# A minibinder against a fibronectin type-III domain

A tryptophan lay among the largely hydrophobic strands of a site on the target, a fibronectin type-III domain-containing protein from *Nematostella vectensis*. All structures and binding effects described here were computed, not measured.

Target sequence: MPTASPREPVSLLPPPKPNASIAVVQNGIVLSWNMNLDSVHEQIDNYELFACQDGTEASTPSIMWKKIGVVKALPLPMACTLTQFSSGSCYKFAVRAVDTRAREGPFSDPCVITLKK

Starting binder: GGWDFIMKLQAFVELPNAKKYSKKEIKKKALKIAKKQLKKLEKGWRYLGFDIAPSPKDPDNAVLVFTYEKKVKN

Co-folded model of the target and the binder:
């Protein structure tokens, strides 16, 4: 073979799974997250924040996750305080990153919190 | 209720060799960083200010903690 075919460019990896945590503040929560990013990962464009409220029916898998926000990427770690949730409810939150090639990474492990009256 | 809320975003930036700078120089550097970050954020964000904390990674460094705010209606 006189000339090798051009190799496909080495693609950077899509986003890794974020490490998220949650804490209760007055009438709200702080959701924070970090990721292990290095030179093998494509740059992150944004983070998508998802939440759901647990249903009252036992054992049902029908809890609906909703995208509650999209935040452009700043240097990690990042934290977001959210207020104005209904008291007396159990909420779950999760975060995923979206890179500059619009690839979505895996969700963080869900963070669970109960807002008591 | 709906998912209308106030979002306060914190971002953490390591400042290398922070001990070399005066308070005035740090405020100037922080403003430059905040302007760049605010430009990256979507419309509706405003900058509230920064705080300084010691760096757990390196005693010569500080961590600047930037706060931004947006009202979100869904």
């Amino acid at each position: 073979m006189p000339t090798a075919s051009p190799r496909e460019p080495v693609s950077l990896l899509p986003p890794p799974k974020p490490n998220a945590s949650i804490a209760v503040v007055q009438n709200g929560i702080v959701l924070s997250w970090n990721m292990n990013l290095d030179s093998v990962h494509e740059q992150i464009d944004n983070y998508e924040l998802f939440a759901c409220q647990d249903g009252t029916e036992a054992s049902t898998p029908s809890i609906m996750w909703k995208k509650i926000g999209v935040v452009k990427a700043l240097p990690l770690p990042m934290a977001c305080t959210l207020t104005q949730f209904s008291s007396g409810s159990c909420y779950k939150f999760a975060v995923r990153a979206v890179d500059t090639r619009a690839r979505e990474g895996p969700f963080s492990d869900p963070c669970v919190i109960t807002l008591k009256k | 209720g709906g998912w209308d809320f106030i979002m306060k975003l914190q971002a953490f930036v390591e400042l290398p060799n922070a001990k070399k700078y005066s308070k005035k120089e740090i405020k100037k550097k922080a403003l430059k960083i905040a302007k760049k970050q605010l430009k990256k954020l979507e419309k509706g964000w405003r900058y509230l200010g920064f705080d300084i904390a010691p760096s757990p990674k390196d005693p010569d460094n500080a961590v600047l903690v930037f706060t931004y705010e947006k009202k979100v209606k869904n």

The binder's first strand paired with the target's backbone at A79 and T81. The loop before it rested around target I68, and a helix covered target L74.

## M7V+K8W+Y68I

In the binder's first strand, M7 touched target C80 and L82, and K8 paired with the backbone of target T81. Y68, in its third strand, grazed target L74. Predicted binding strength for M7V+K8W+Y68I seemed lower than for the starting design, which was retained. The mutant could not be placed reliably on the target, and no single swap could be blamed.

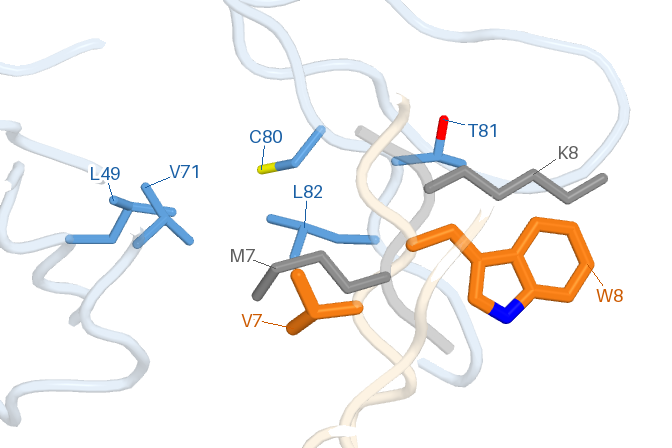
M7V and K8W near target C80, T81 and L82, with old side chains gray, new ones orange and target residues blue. Throughout, dashed lines are the polar contacts of just the one model drawn; the description keeps to bonds found in a majority of the models.

## Q10H

Binder Q10, in the first strand, met target A79 through a backbone hydrogen bond. Q10H brought a large gain in predicted affinity and was carried forward. Histidine preserved the pairing, lay against target A79 and C80, and hydrogen-bonded to T81. Binder F12 gained target M78, although binder A11 and K40 lost contacts. The flat, polar ring probably reinforced the paired strands.

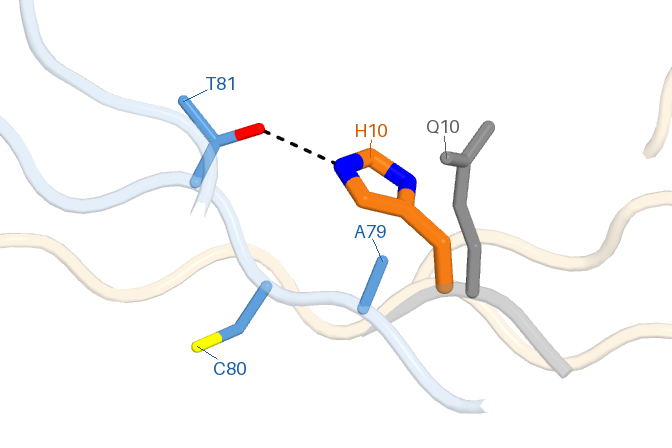
Q10H beside target A79, C80 and T81.

## L9F

The neighboring binder residue, L9, rested on target V71 and M78. With L9F, the binder was expected to bind far less tightly than the best design so far, and the swap was dropped. No dependable model of the complex emerged, leaving the loss unexplained.

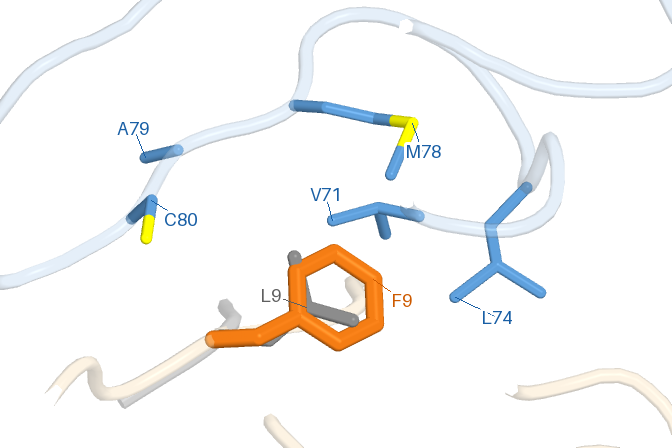
L9F near target V71, M78 and C80.

## H10N

Binder H10 engaged target A79, C80 and T81. In the presence of H10N, modelled binding appeared diminished, so histidine stayed. Asparagine kept only the backbone bond, and binder F12 parted from target M78 and A79. Both amides tested here thus trailed histidine, suggesting that polarity could not replace the ring's fit.

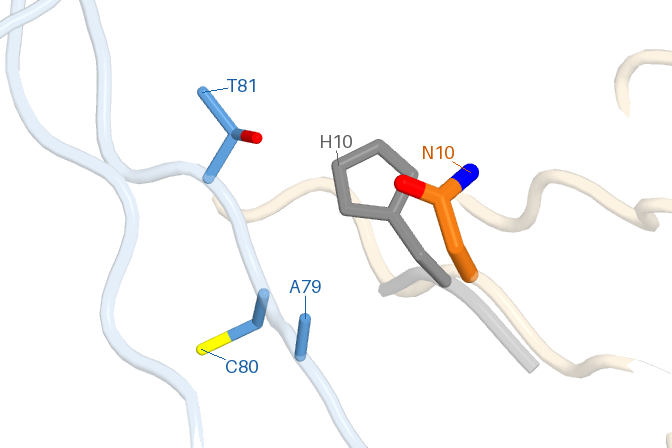
H10N beside target A79, C80 and T81.

## L9M

L9M put a flexible chain in place of the branched leucine that touched target V71 and M78. Predicted binding deteriorated sharply, and leucine remained. Methionine held target V71 but lost M78, as did binder F12. New contacts elsewhere, with target I68 and Q84, apparently could not offset the looser fit along this strand.

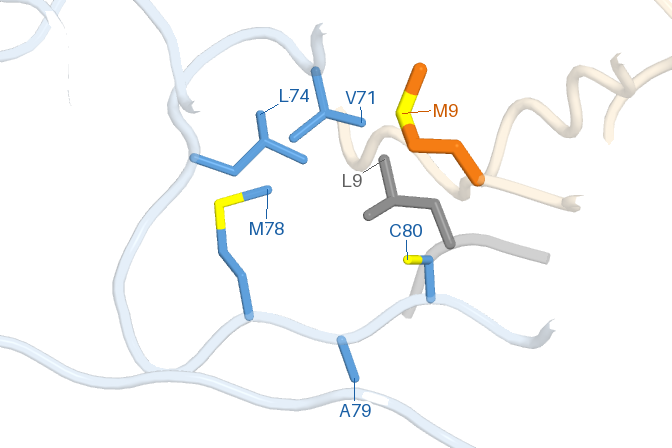
L9M near target V71, M78 and C80.

## F5Y

F5, in the binder's opening loop, lay against target I68 and F85. Computed binding strength for F5Y seemed level with the best design so far, which stood. Tyrosine hydrogen-bonded to the backbone of target I68 and touched I68, L82 and Q84, while binder M7 lost target L49. The gains and losses may have cancelled.

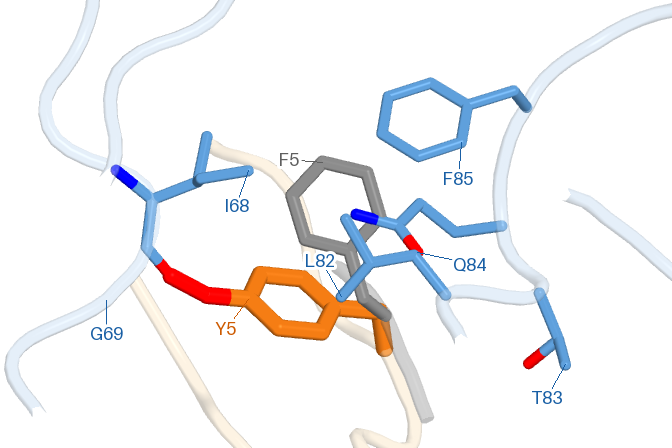
F5Y among target I68, L82, Q84 and F85.

## M7R

Binder M7 now nestled against target L49 and L82. M7R gave essentially no change in predicted affinity and was not kept. Arginine left those leucines for target T83 and made a backbone bond with T81, while binder I6 and A11 gained packing. Turning away from the hydrophobic patch probably spared the charge from burial.

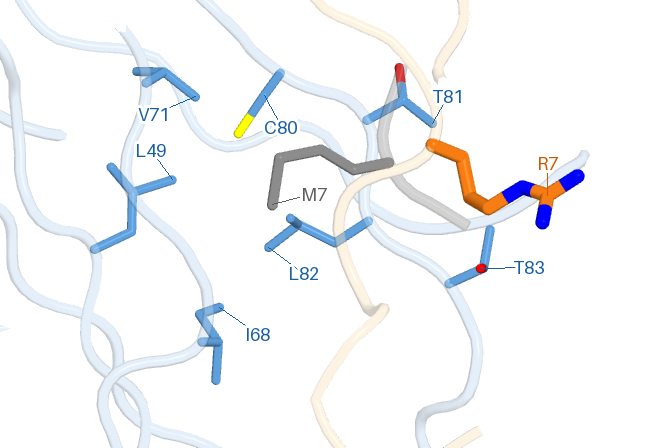
M7R near target L49, T81, L82 and T83.

## M7F

M7F replaced the same methionine, on target L49 and L82, with an aromatic ring. The binder was expected to bind about as tightly, and methionine stayed. Phenylalanine also settled on target T83, suggesting that bulkier residues could be accommodated there without benefit.

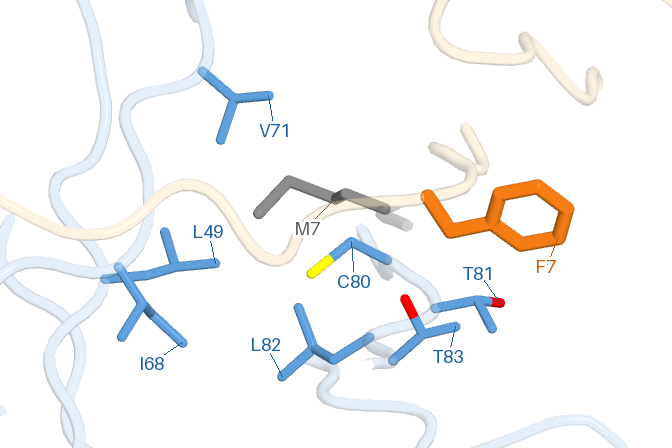
M7F near target L49, L82 and T83.

## F5A+F12P+E42Y

Binder F5 touched target I68 and F85, and binder F12, in the first strand, covered target P77, M78 and A79. E42, in a binder loop, only brushed target V70 and K72. With F5A+F12P+E42Y present, modelled binding appeared unaffected, and the swaps were set aside.

Alanine kept target F85, proline made no lasting contact, and tyrosine leaned on target V70. Binder H10 lost its backbone pairing, but the opening loop gained hydrogen bonds to target S86 and S87, perhaps in compensation.

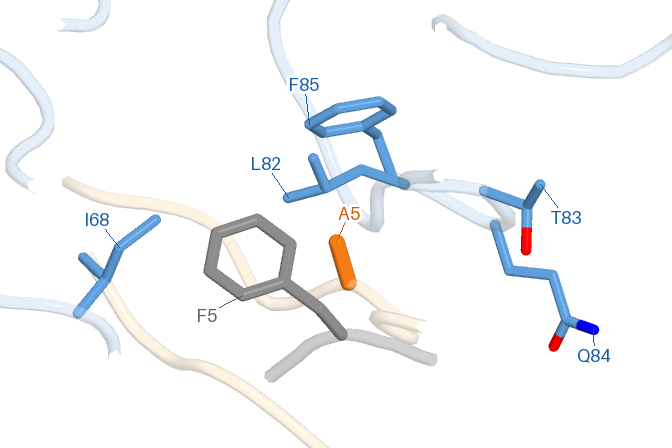
F5A near target I68, L82 and F85.

## L41W

L41, on the binder's helix, sat against target L74. Predicted binding after L41W remained comparable, so leucine was retained. Tryptophan lay on target K72 instead. Binder D4 gained hydrogen bonding to target S86 while binder H10 lost its pairing with target A79, suggesting that contact had merely been redistributed.

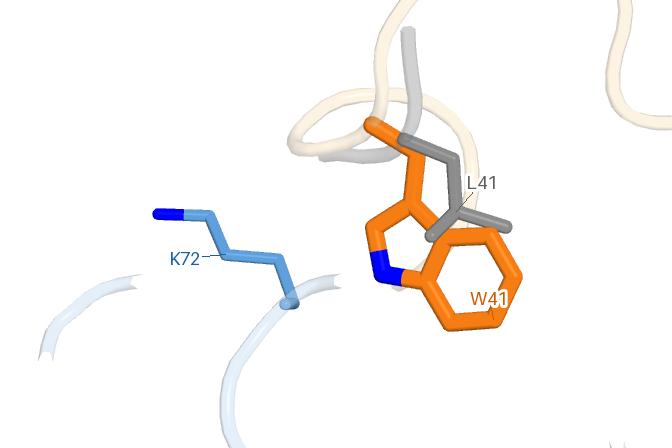
L41W beside target K72, with the old binder laid onto the new pose.

## I6E

Binder I6, early in the first strand, used its backbone to hydrogen-bond with target T83. Predicted binding strength for I6E seemed higher than for the best design so far, and the swap joined Q10H. Glutamate kept the strand pairing and added contact with target Q84. A polar side chain plausibly suited these polar neighbors better than isoleucine.

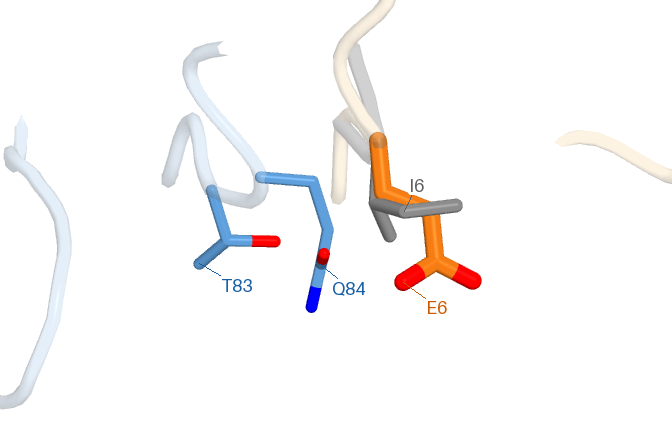
I6E beside target T83 and Q84.

## M7Q

M7Q placed an amide where the binder's methionine met target L49 and L82. The mutant showed a loss in computed affinity and was discarded. Glutamine hydrogen-bonded to the backbone of target I68 and touched C80 and L82, but lost L49. Unlike arginine, it stayed in the hydrophobic patch, where the bond may not have repaid the cost of shedding water.

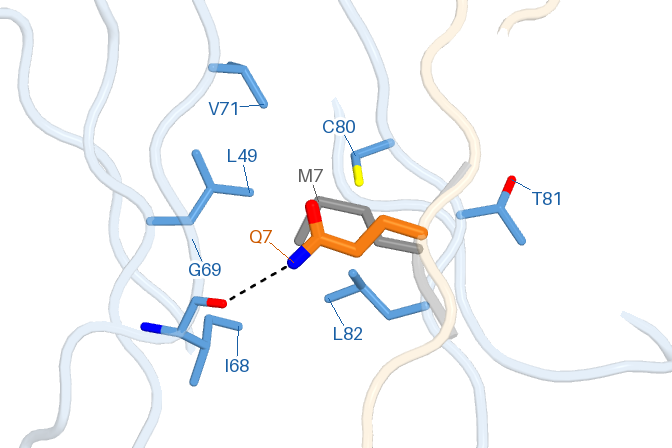
M7Q among target L49, I68, C80 and L82.

## E42Y

In the best design so far, binder loop residue E42 lay against target K72. With E42Y alone, the binder was expected to bind much less tightly, and glutamate stayed. Tyrosine moved to target V70, probably sacrificing a favorable pairing of charges. The earlier triple mutant had shown no such penalty, but it carried other swaps and lacked I6E.

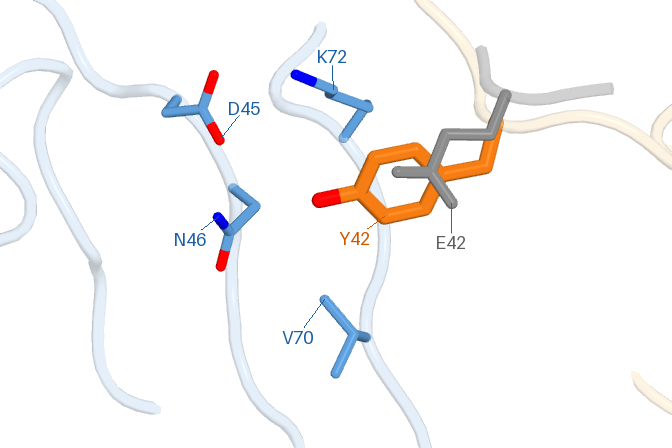
E42Y near target V70 and K72.

## L9F on the I6E background

Binder L9 still touched target V71 and M78. In the presence of L9F, predicted binding appeared enhanced, and the swap was adopted. The ring kept target V71 and reached W33, the site's tryptophan, along with L49 and C80, apparently filling hydrophobic space beyond leucine's reach.

Only I6E distinguished this mutant from the earlier L9F, which had fared so poorly. The ring's benefit therefore seemed to depend on its background, although the contacts did not reveal why.

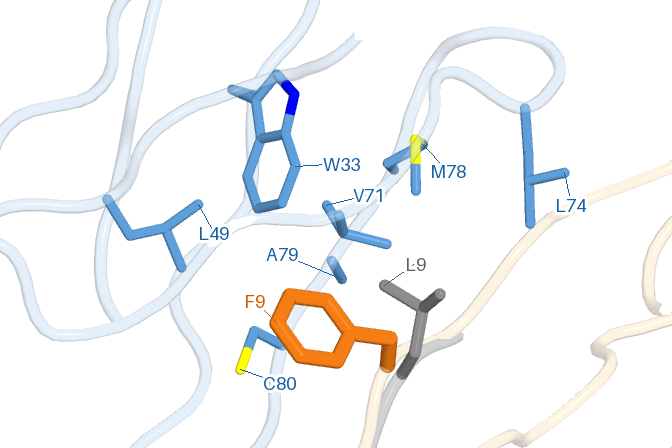
L9F among target W33, L49, V71 and C80.

## W3Y+A11G+K40R

W3, in the binder's opening loop, covered target A51, C52, Q53, K66 and I68. The binder's strand residue A11 and helix residue K40 both touched target L74. Modelled binding improved after W3Y+A11G+K40R, and all three swaps were kept.

Tyrosine preserved the packing and added hydrogen bonds to the backbone of target Q53 and M64, while glycine scarcely reached L74. Arginine bonded to the backbone of target I44, D45 and A73 and lay on K72 and L74, despite the lysine's like charge. The new bonds offered a likely explanation, but the swaps' individual shares were unresolved.

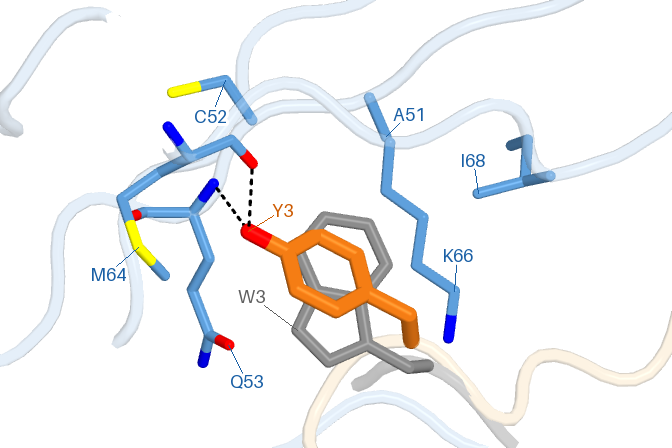
W3Y among target A51, C52, Q53, M64, K66 and I68.

## R40G

R40G removed the binder side chain that bridged the backbone of target I44, D45 and A73. Predicted binding strength seemed far lower than for the best design so far, and arginine was retained. The mutant's position on the target was uncertain. Lost hydrogen bonds, glycine's tendency to loosen a helix, or both could have been responsible.

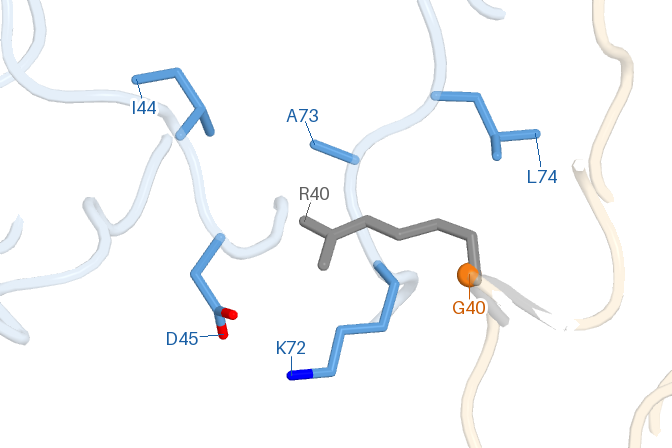
R40G near target I44, D45, K72, A73 and L74, with the mutant laid onto the earlier design's pose.

## The resulting design

The best design overall carried W3Y+I6E+L9F+Q10H+A11G+K40R and was predicted to bind far better than the start.

Final binder: GGYDFEMKFHGFVELPNAKKYSKKEIKKKALKIAKKQLKRLEKGWRYLGFDIAPSPKDPDNAVLVFTYEKKVKN

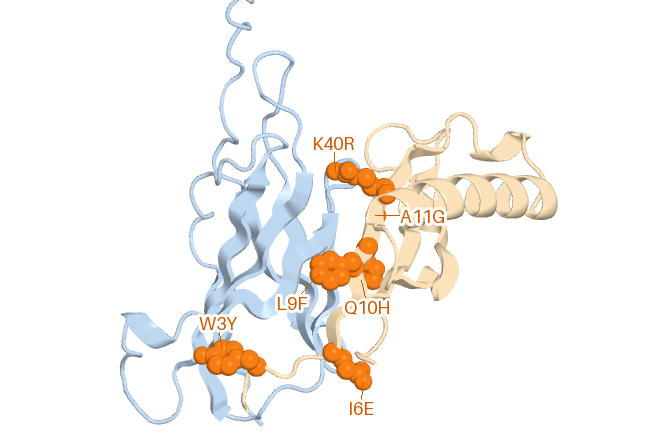
The final complex, with the target pale blue, the binder pale orange and side chains that differ from the start as orange spheres.

## What the target favored

The predictions favored a binder strand paired through positions 6, 8 and 10 with target T83, T81 and A79. Along it, they preferred glutamate at 6, histidine at 10 and, once that glutamate was present, phenylalanine at 9 reaching target W33. Methionine suited position 7, although arginine and phenylalanine were tolerated.

Beyond the strand, the favored binder placed aromatic rings at 3 and 5 around target I68, with position 5 tolerant of change. Tyrosine at 3 and arginine at 40, introduced together with glycine at 11, bonded to the target's backbone, and glutamate at 42 formed a salt bridge with target K72.

The predictions argued against amides at binder position 10, glutamine at 7, methionine at 9, glycine at 40 and a lone swap to tyrosine at 42.